Mutating a nanobody against a cyanobacterial GSKIP domain

The target is a GSKIP domain-containing protein from Cyanobacteriota, and the sequence used here may be just one domain of it. The site is a surface of beta strands bordered by loops and helices, where hydrophobic side chains mix with polar and acidic ones. All structures and effects on binding described here are computed estimates that no experiment has tested.

Target sequence: MLEVTTIKQTALNYLLSDLEVFPDHHHLFEVVGATCFDNNECMVNISIVGLVGKYWNVFVDSNTGEVLPGCEFNTDGQDLNEPHQYSHLPDYLNQLLDRLTAEEVIRQIRRR

Starting nanobody: EVQLVESGGGLVQAGGSLRLSCVASGISIRYNNMAWYRQPPGNERDWVATIFKSYIRYADSVKGRFTVSRDNAKNTLYLQMNSLEPEDTATYYCWDNRNEIWGQGTLVTVSS

A model of the two together, with the target as the first chain:
């Protein structure tokens, strides 16, 4: 099994690449949790500094370090905080968050 | 001064039920990856269940018998344990993955 620190970094690097985050903005993303399950799958929780209730789950094989399917963005923050624009984020990240939030809200409505 | 305090453990006959509680103070657990672990006598801690927002997952050994839930208003994590078996005998711990804090544990003893 890979160390949890390696698994966290693998997930973070994948997400930064997948979202095309500029290197100068990598510091805005933080790992906020990781759980390794009993089937060699680990879930890594990643958020942006200052966000409440918005996060990504990235899944990693704990033996191979392969990023698994099922990466998801989740937003439960609509219960307390309605995000519009975050002044500490560059415009492209605010636009990305707006799009992902809208898509996830639509998915949640359809499941209800 | 973050604290997690488990309660609800005790002696129960096989086939019985218990509900464990984990009350958090000094932090809000609403947005955190929270988990239950257990440590059987003379063994290491084993992962039991995880709850993170809408994501819920169980170890195979407890699936269908245990239910994890959260009451955000009471800042409390629960583990409902049904159909208890002697193999479930352990000290049960609450874990906050974001802050990396363990509770002190609550002992569950399942007798034949």
């Amino acid at each position: 099994m890979l160390e949890v620190t390696t698994i966290k970094q693998t997930a973070l690097n994948y997400l930064l690449s997948d979202l095309e985050v500029f290197p100068d903005h990598h510091h805005l993303f933080e790992v906020v949790g990781a759980t390794c399950f009993d089937n060699n799958e680990c879930m890594v929780n990643i958020s942006i500094v200052g966000l409440v209730g918005k996060y990504w789950n990235v899944f990693v094989d704990s033996n191979t370090g392969e990023v698994l399917p099922g990466c998801e963005f989740n937003t439960d923050g609509q219960d307390l905080n309605e995000p519009h624009q975050y002044s500490h984020l560059p415009d492209y990240l605010n636009q990305l968050l707006d799009r992902l939030t809208a898509e996830e809200v639509i998915r949640q409505i359809r499941r209800r | 001064e973050v604290q997690l305090v488990e309660s609800g453990g005790g002696l129960v006959q096989a086939g019985g039920s218990l509900r464990l509680s984990c009350v958090a103070s000094g932090i809000s657990i609403r947005y955190n990856n929270m988990a239950w672990y257990r440590q059987p006598p003379g063994n290491e801690r084993d992962w039991v269940a995880t709850i993170f927002k809408s994501y819920i997952r169980y170890a195979d050994s407890v699936k269908g018998r245990f239910t994890v839930s959260r009451d955000n208003a009471k800042n409390t994590l629960y583990l409902q344990m049904n159909s208890l078996e002697p193999e479930d005998t352990a000290t049960y711990y609450c874990w906050d993955n974001r802050n990396e804090i363990w509770g002190q544990g609550t002992l569950v003893t399942v007798s034949s």

Numbering runs sequentially along each chain and follows no antibody scheme. Every mutation is in the nanobody, and each variant is built on and compared with the incumbent, the best design so far.

The first variant changes Y to Q at position 31 in CDR1 and N to D at position 97 in CDR3. Y31 rests on target V52 and G53, while N97 lies against target G33 and A34 and hydrogen bonds to the A34 backbone. Predicted affinity is lower, and the model cannot place the nanobody reliably. Losing the ring or adding a charge beside the target backbone could each be responsible.

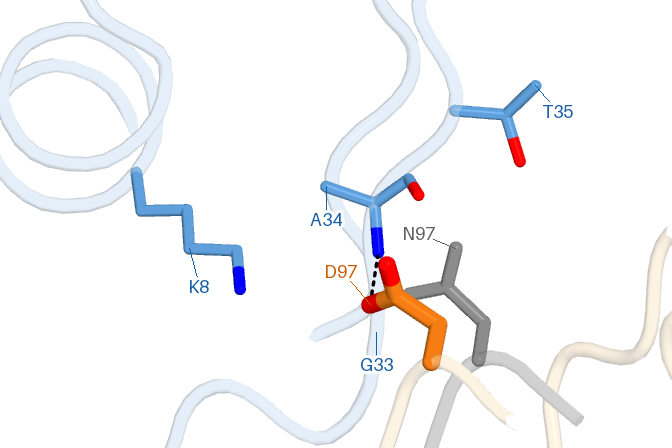
N to D at position 97 near target G33, A34 and T35, with the old side chain gray, the new one orange and target residues blue. Only one of the repeated predictions is pictured each time, with dashes for its possible hydrogen bonds; the description keeps to bonds found in a majority of the models.

Next comes F to G at position 52 in CDR2, where the phenyl ring sits against target N45, Y55 and N57. The predicted effect is strongly negative. No dependable binding arrangement emerges, plausibly because glycine leaves a hole over the strands and makes the loop more flexible.

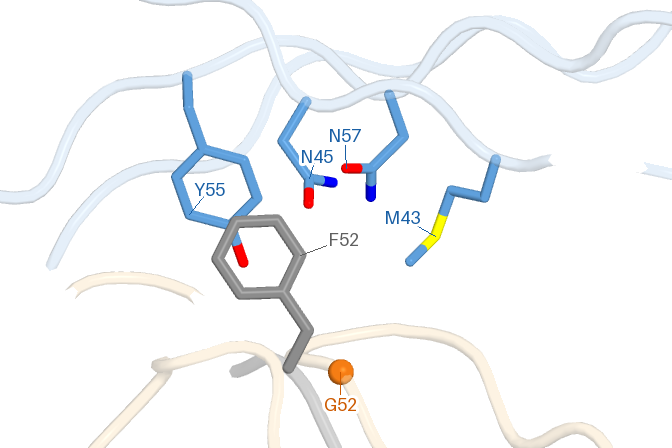
F to G at position 52, with target M43, N45, Y55 and N57.

Another variant combines Y to S at position 31, T to S at position 50 and F to I at position 52. Y31 and F52 make the contacts just described, and T50 only grazes target T35, F37 and M43. This design is predicted to bind much worse, and its placement is uncertain. All three side chains shrink, so lost packing is a likely cause.

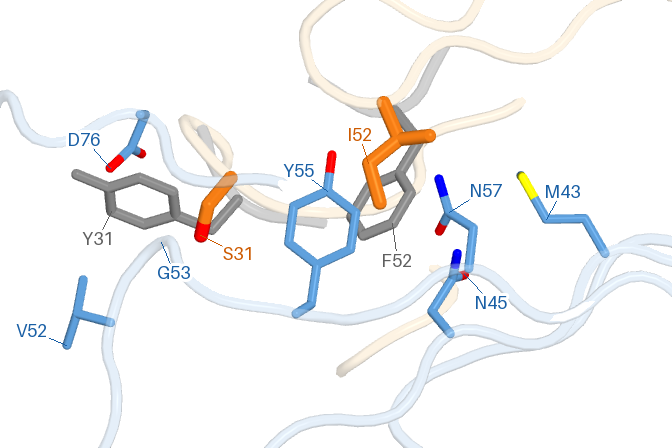
F to I at position 52 and Y to S at position 31, with target N45, V52, G53, Y55 and N57.

The starting design then receives R to W at position 30, Y to W at position 55 and A to F at position 59. R30 brushes target D76, A59 brushes target D38, and the nanobody's Y55 lies on target F37, M43 and F59. The combination is computed to be highly unfavorable. The added bulk may not fit, but without a trustworthy model no particular clash can be identified.

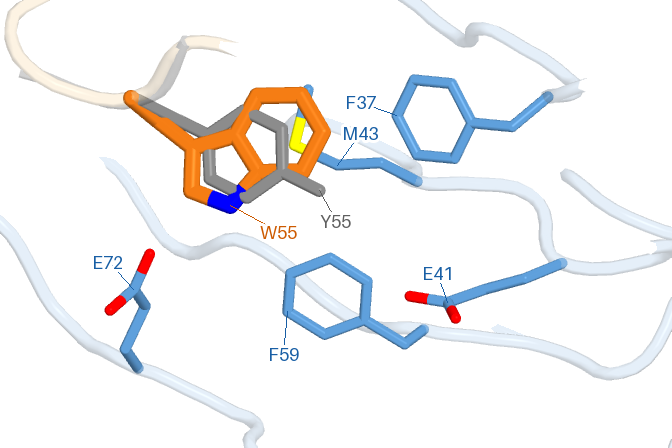
Y to W at position 55, laid onto the earlier design's pose, with target F37, M43 and F59.

N to Y at position 32 alters a CDR1 residue that has no lasting contact with the target. The mutation is predicted to destabilize the complex, and the nanobody's position becomes uncertain. Contacts do not explain this, although the asparagine might help shape its own loop.

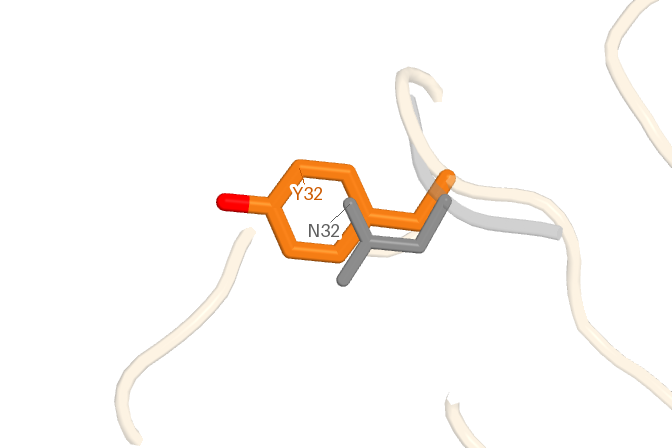
N to Y at position 32, with no target residue close enough to be drawn.

The next variant has Y to H at position 31, S to R at position 54 and R to F at position 98. Y31 covers target V52 and G53, S54 skims target N74, and R98 contacts target V32 and forms a salt bridge with target E30. Predicted affinity is higher, and this becomes the incumbent.

H31 keeps the tyrosine's partners and adds target D76. R54 forms salt bridges with target E72 and E104 and a hydrogen bond to N74, though it also approaches the positively charged R107. F98 spreads over target V32, G33 and N45. The new charge pairing and packing presumably outweigh the losses, which include salt bridges to target E30 and K8, but no single mutation can take the credit.

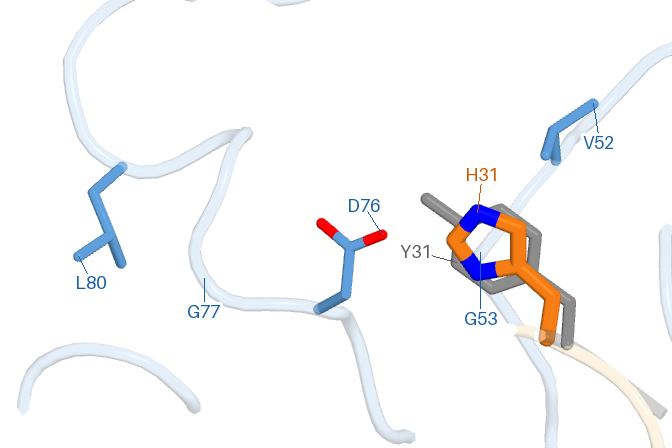
Y to H at position 31, with target V52, G53 and D76.

On that background, CDR2 takes K to F at position 53 and Y to N at position 58. K53 leans on target Y55 and D76 and makes a salt bridge with the latter, while Y58 hardly reaches target D38. The pair is predicted to stabilize the complex greatly, and both mutations are carried forward.

F53 fits against target Y55, N74, T75 and D76, N58 makes no persistent contact, and R54 gives up its hydrogen bond to target N74. A broad ring may suit this polar patch because it can lie against the tyrosine and the neighboring loop together. The contacts point toward position 53, though the two mutations are not tested separately.

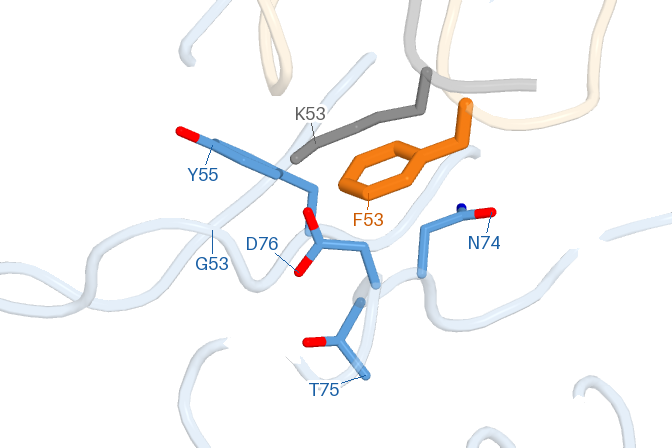
K to F at position 53, with target Y55, N74, T75 and D76.

F to N at position 52 replaces a ring that now touches target M43, N45, Y55 and N57. Predicted affinity is far lower. The asparagine makes only glancing contacts, and the nanobody's F53 and F98 lose touch with target Y55 and G33, respectively. New contacts from R54 and N97 do not compensate, suggesting that F52 both fills space and helps seat the other rings.

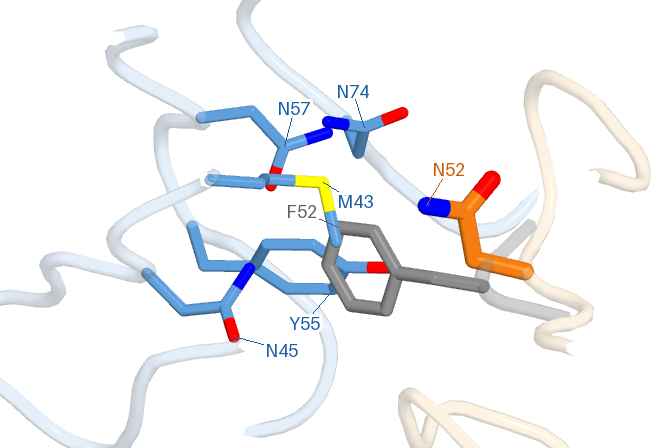
F to N at position 52, with target M43, N45, Y55 and N57.

In CDR1, N to F at position 33 removes an amide that hydrogen bonds to target T35 and N45. The nanobody is predicted to bind far worse and has no well-defined placement. Phenylalanine cannot make those bonds and may be too large for the space.

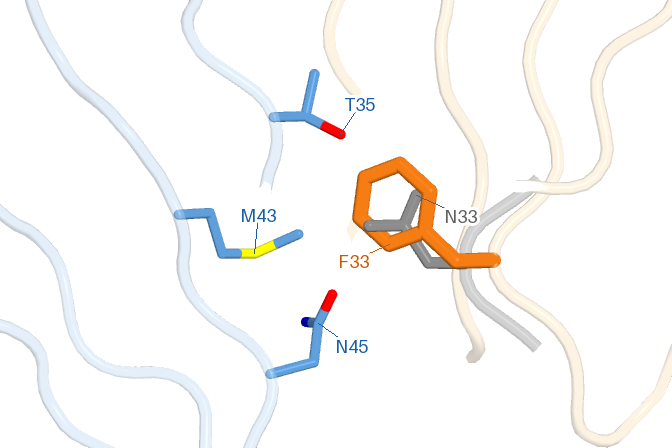
N to F at position 33, with target T35, M43 and N45.

F to S at position 53 trims away the ring lying on target Y55, N74, T75 and D76. The predicted effect is negative. Serine keeps no regular contact, and the neighboring F52 loses target M43, although H31 picks up target V52. This supports the idea that the patch rewards a side chain large enough to cover it.

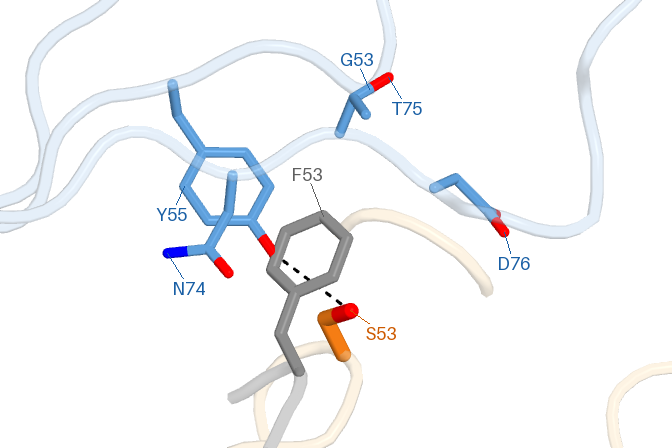
F to S at position 53, with target Y55, N74, T75 and D76.

Three mutations then arrive together: F to L at position 52, Y to N at position 55 and F to Y at position 98. F52 contacts target M43, N45, Y55 and N57, the nanobody's Y55 covers target F37, M43 and F59, and F98 meets target V32, G33, N45 and Y55. The set is computed to be very unfavorable, with no reliable structure for the complex. Disturbing several hydrophobic contacts at once could account for this.

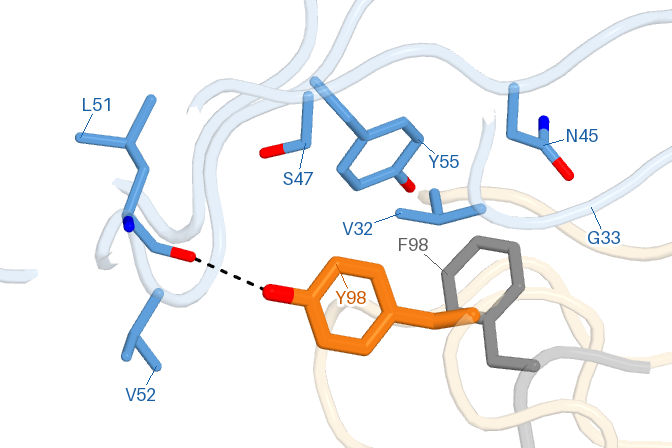
F to Y at position 98, with target V32, G33, N45 and Y55.

Y to I at position 55 changes the CDR2 residue resting on target F37, M43 and F59. This variant is predicted to bind better and takes over as the incumbent. I55 keeps target M43 and F59 and trades F37 for N57. The nanobody's R57 also gains target F59, while F52 loses target N57 and N97 loses target G33. A compact, branched hydrocarbon seems to suit this greasy patch, perhaps because it leaves room for the arginine to settle alongside.

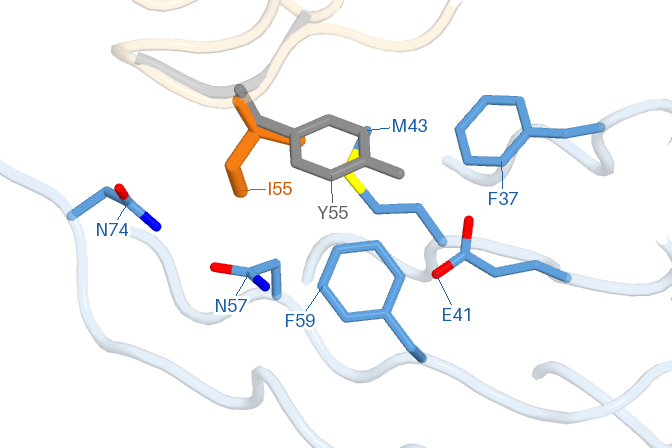
Y to I at position 55, with target F37, M43, N57 and F59.

The following variant carries R to F at position 30, F to L at position 53 and R to K at position 57. In the incumbent, R30 has a salt bridge to target D76 and a hydrogen bond to Q78, and F53 covers target Y55, N74, T75 and D76. R57 lies along target F37 and F59 and pairs with E41. Predicted affinity is much lower.

F30 touches target D76 but cannot make the polar bonds, and L53 misses target T75. K57 keeps the salt bridge yet loses target F59, as does I55. H31 also loses packing, though it gains a backbone hydrogen bond. Several modest losses may be adding up, even though two of the swaps look conservative.

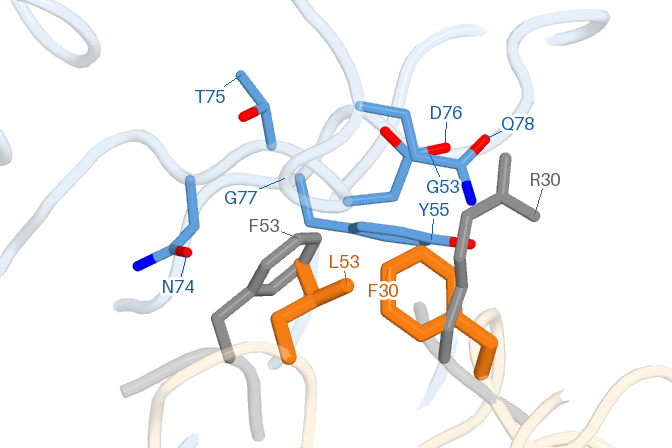
F to L at position 53 and R to F at position 30, with target Y55, T75, D76 and Q78.

F to T at position 52 is paired with R to S at position 57. F52 now sits on target M43, N45 and Y55, and R57 spans target F37, F59 and E41. The change is predicted to destabilize the complex severely, and the model settles on no clear arrangement. Such short side chains probably cannot replace either the packing or the salt bridge.

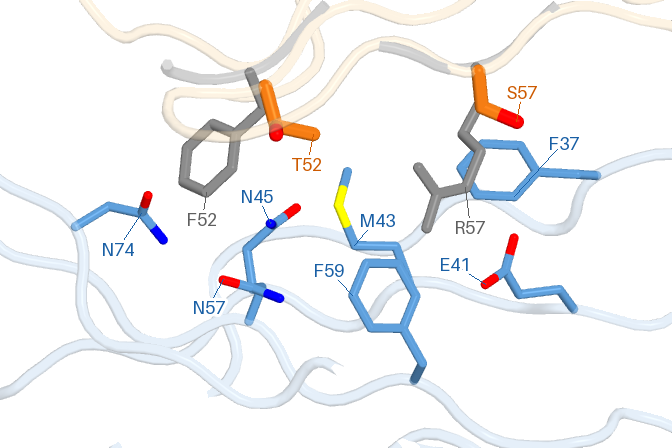
F to T at position 52 and R to S at position 57, laid onto the earlier design's pose, with target F37, E41, M43, N45 and F59.

Then come H to Y at position 31 and R to F at position 57. H31 touches target G53, Y55 and D76 and hydrogen bonds to D76, while R57 has its contacts with target F37, F59 and E41. The predicted effect is large and negative, and the binding mode is unresolved. Tyrosine was compatible with the starting interface, so suspicion falls on the lost salt bridge at position 57, but that remains an inference.

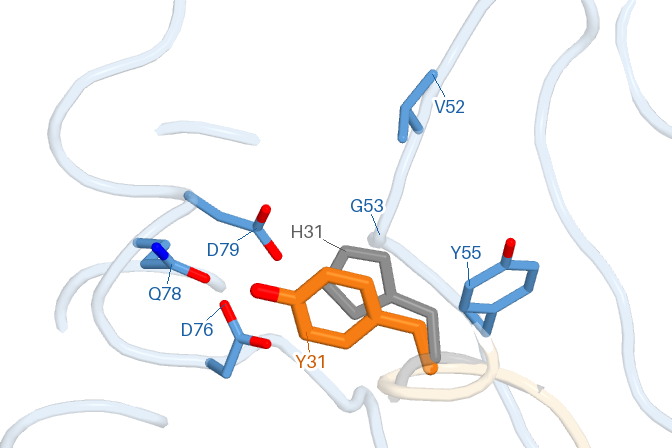
H to Y at position 31, laid onto the earlier design's pose, with target G53, Y55 and D76.

A further variant makes H to R at position 31, N to M at position 33 and R to H at position 54. H31 hydrogen bonds to target D76, and N33 to target T35 and N45. R54 pairs with target E72 and E104, close to R107 and against R111. This design is predicted to bind much worse.

R31 gains a salt bridge to target D76, but M33 offers only packing on target T35 and M43. H54 still touches target R111 and hydrogen bonds to E72, without either salt bridge. Packing on target N45 and F59 also thins. The polar bonds lost at positions 33 and 54 may well outweigh the gains.

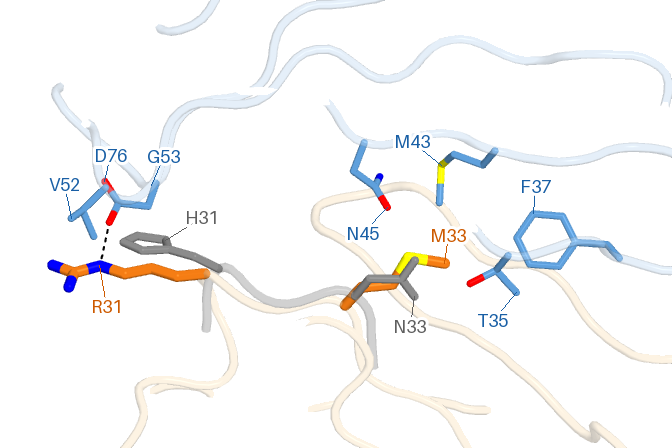
H to R at position 31 and N to M at position 33, with target T35, M43, N45 and D76.

F to L at position 52, this time alone, replaces the ring on target M43, N45 and Y55. It is computed to be unfavorable. Leucine keeps target M43 and Y55 but misses N45, while H31 loses target Y55 and both I55 and R57 lose target F59. Hydrophobicity appears to be only part of the requirement, with the ring's size and flat shape supplying the rest.

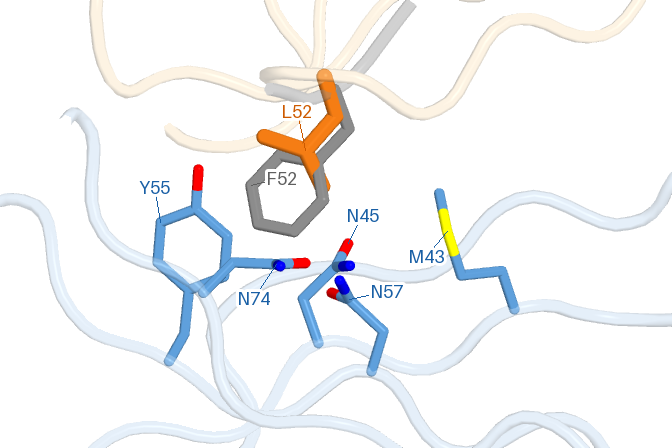
F to L at position 52, with target M43, N45 and Y55.

The best design overall is the incumbent established by Y to I at position 55. It also carries H31, F53, R54, N58 and F98, has a confidently modeled interface, and is predicted to bind far better than the starting nanobody.

Final nanobody: EVQLVESGGGLVQAGGSLRLSCVASGISIRHNNMAWYRQPPGNERDWVATIFFRIIRNADSVKGRFTVSRDNAKNTLYLQMNSLEPEDTATYYCWDNFNEIWGQGTLVTVSS

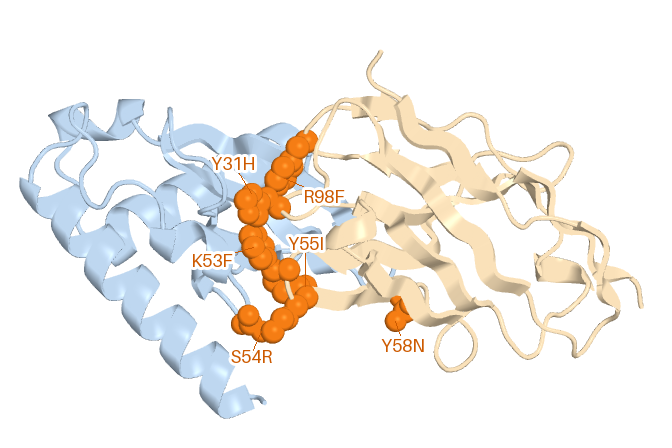
The whole final complex, with the target pale blue, the nanobody pale orange and side chains that differ from the start as orange spheres.

For this target, the predictions favor an interface built largely on CDR2. They call for phenylalanine at position 52 over target M43, N45 and Y55, another ring at position 53 against target Y55 and N74 through D76, and a compact hydrophobic residue at position 55 beside target M43 and F59. Asparagine at position 33 supplies hydrogen bonds to target T35 and N45.

Around that core, the favored design has arginines at positions 30, 54 and 57 facing target D76, the E72 and E104 pair, and E41, respectively. H31 bonds to target D76, and F98 covers target V32 and G33. These choices are less certain, since they are only tested in combinations. The predictions argue against shrinking the rings at positions 52 and 53, putting bulky aromatics at positions 32 or 33, and giving up the arginines that meet the site's acidic rim.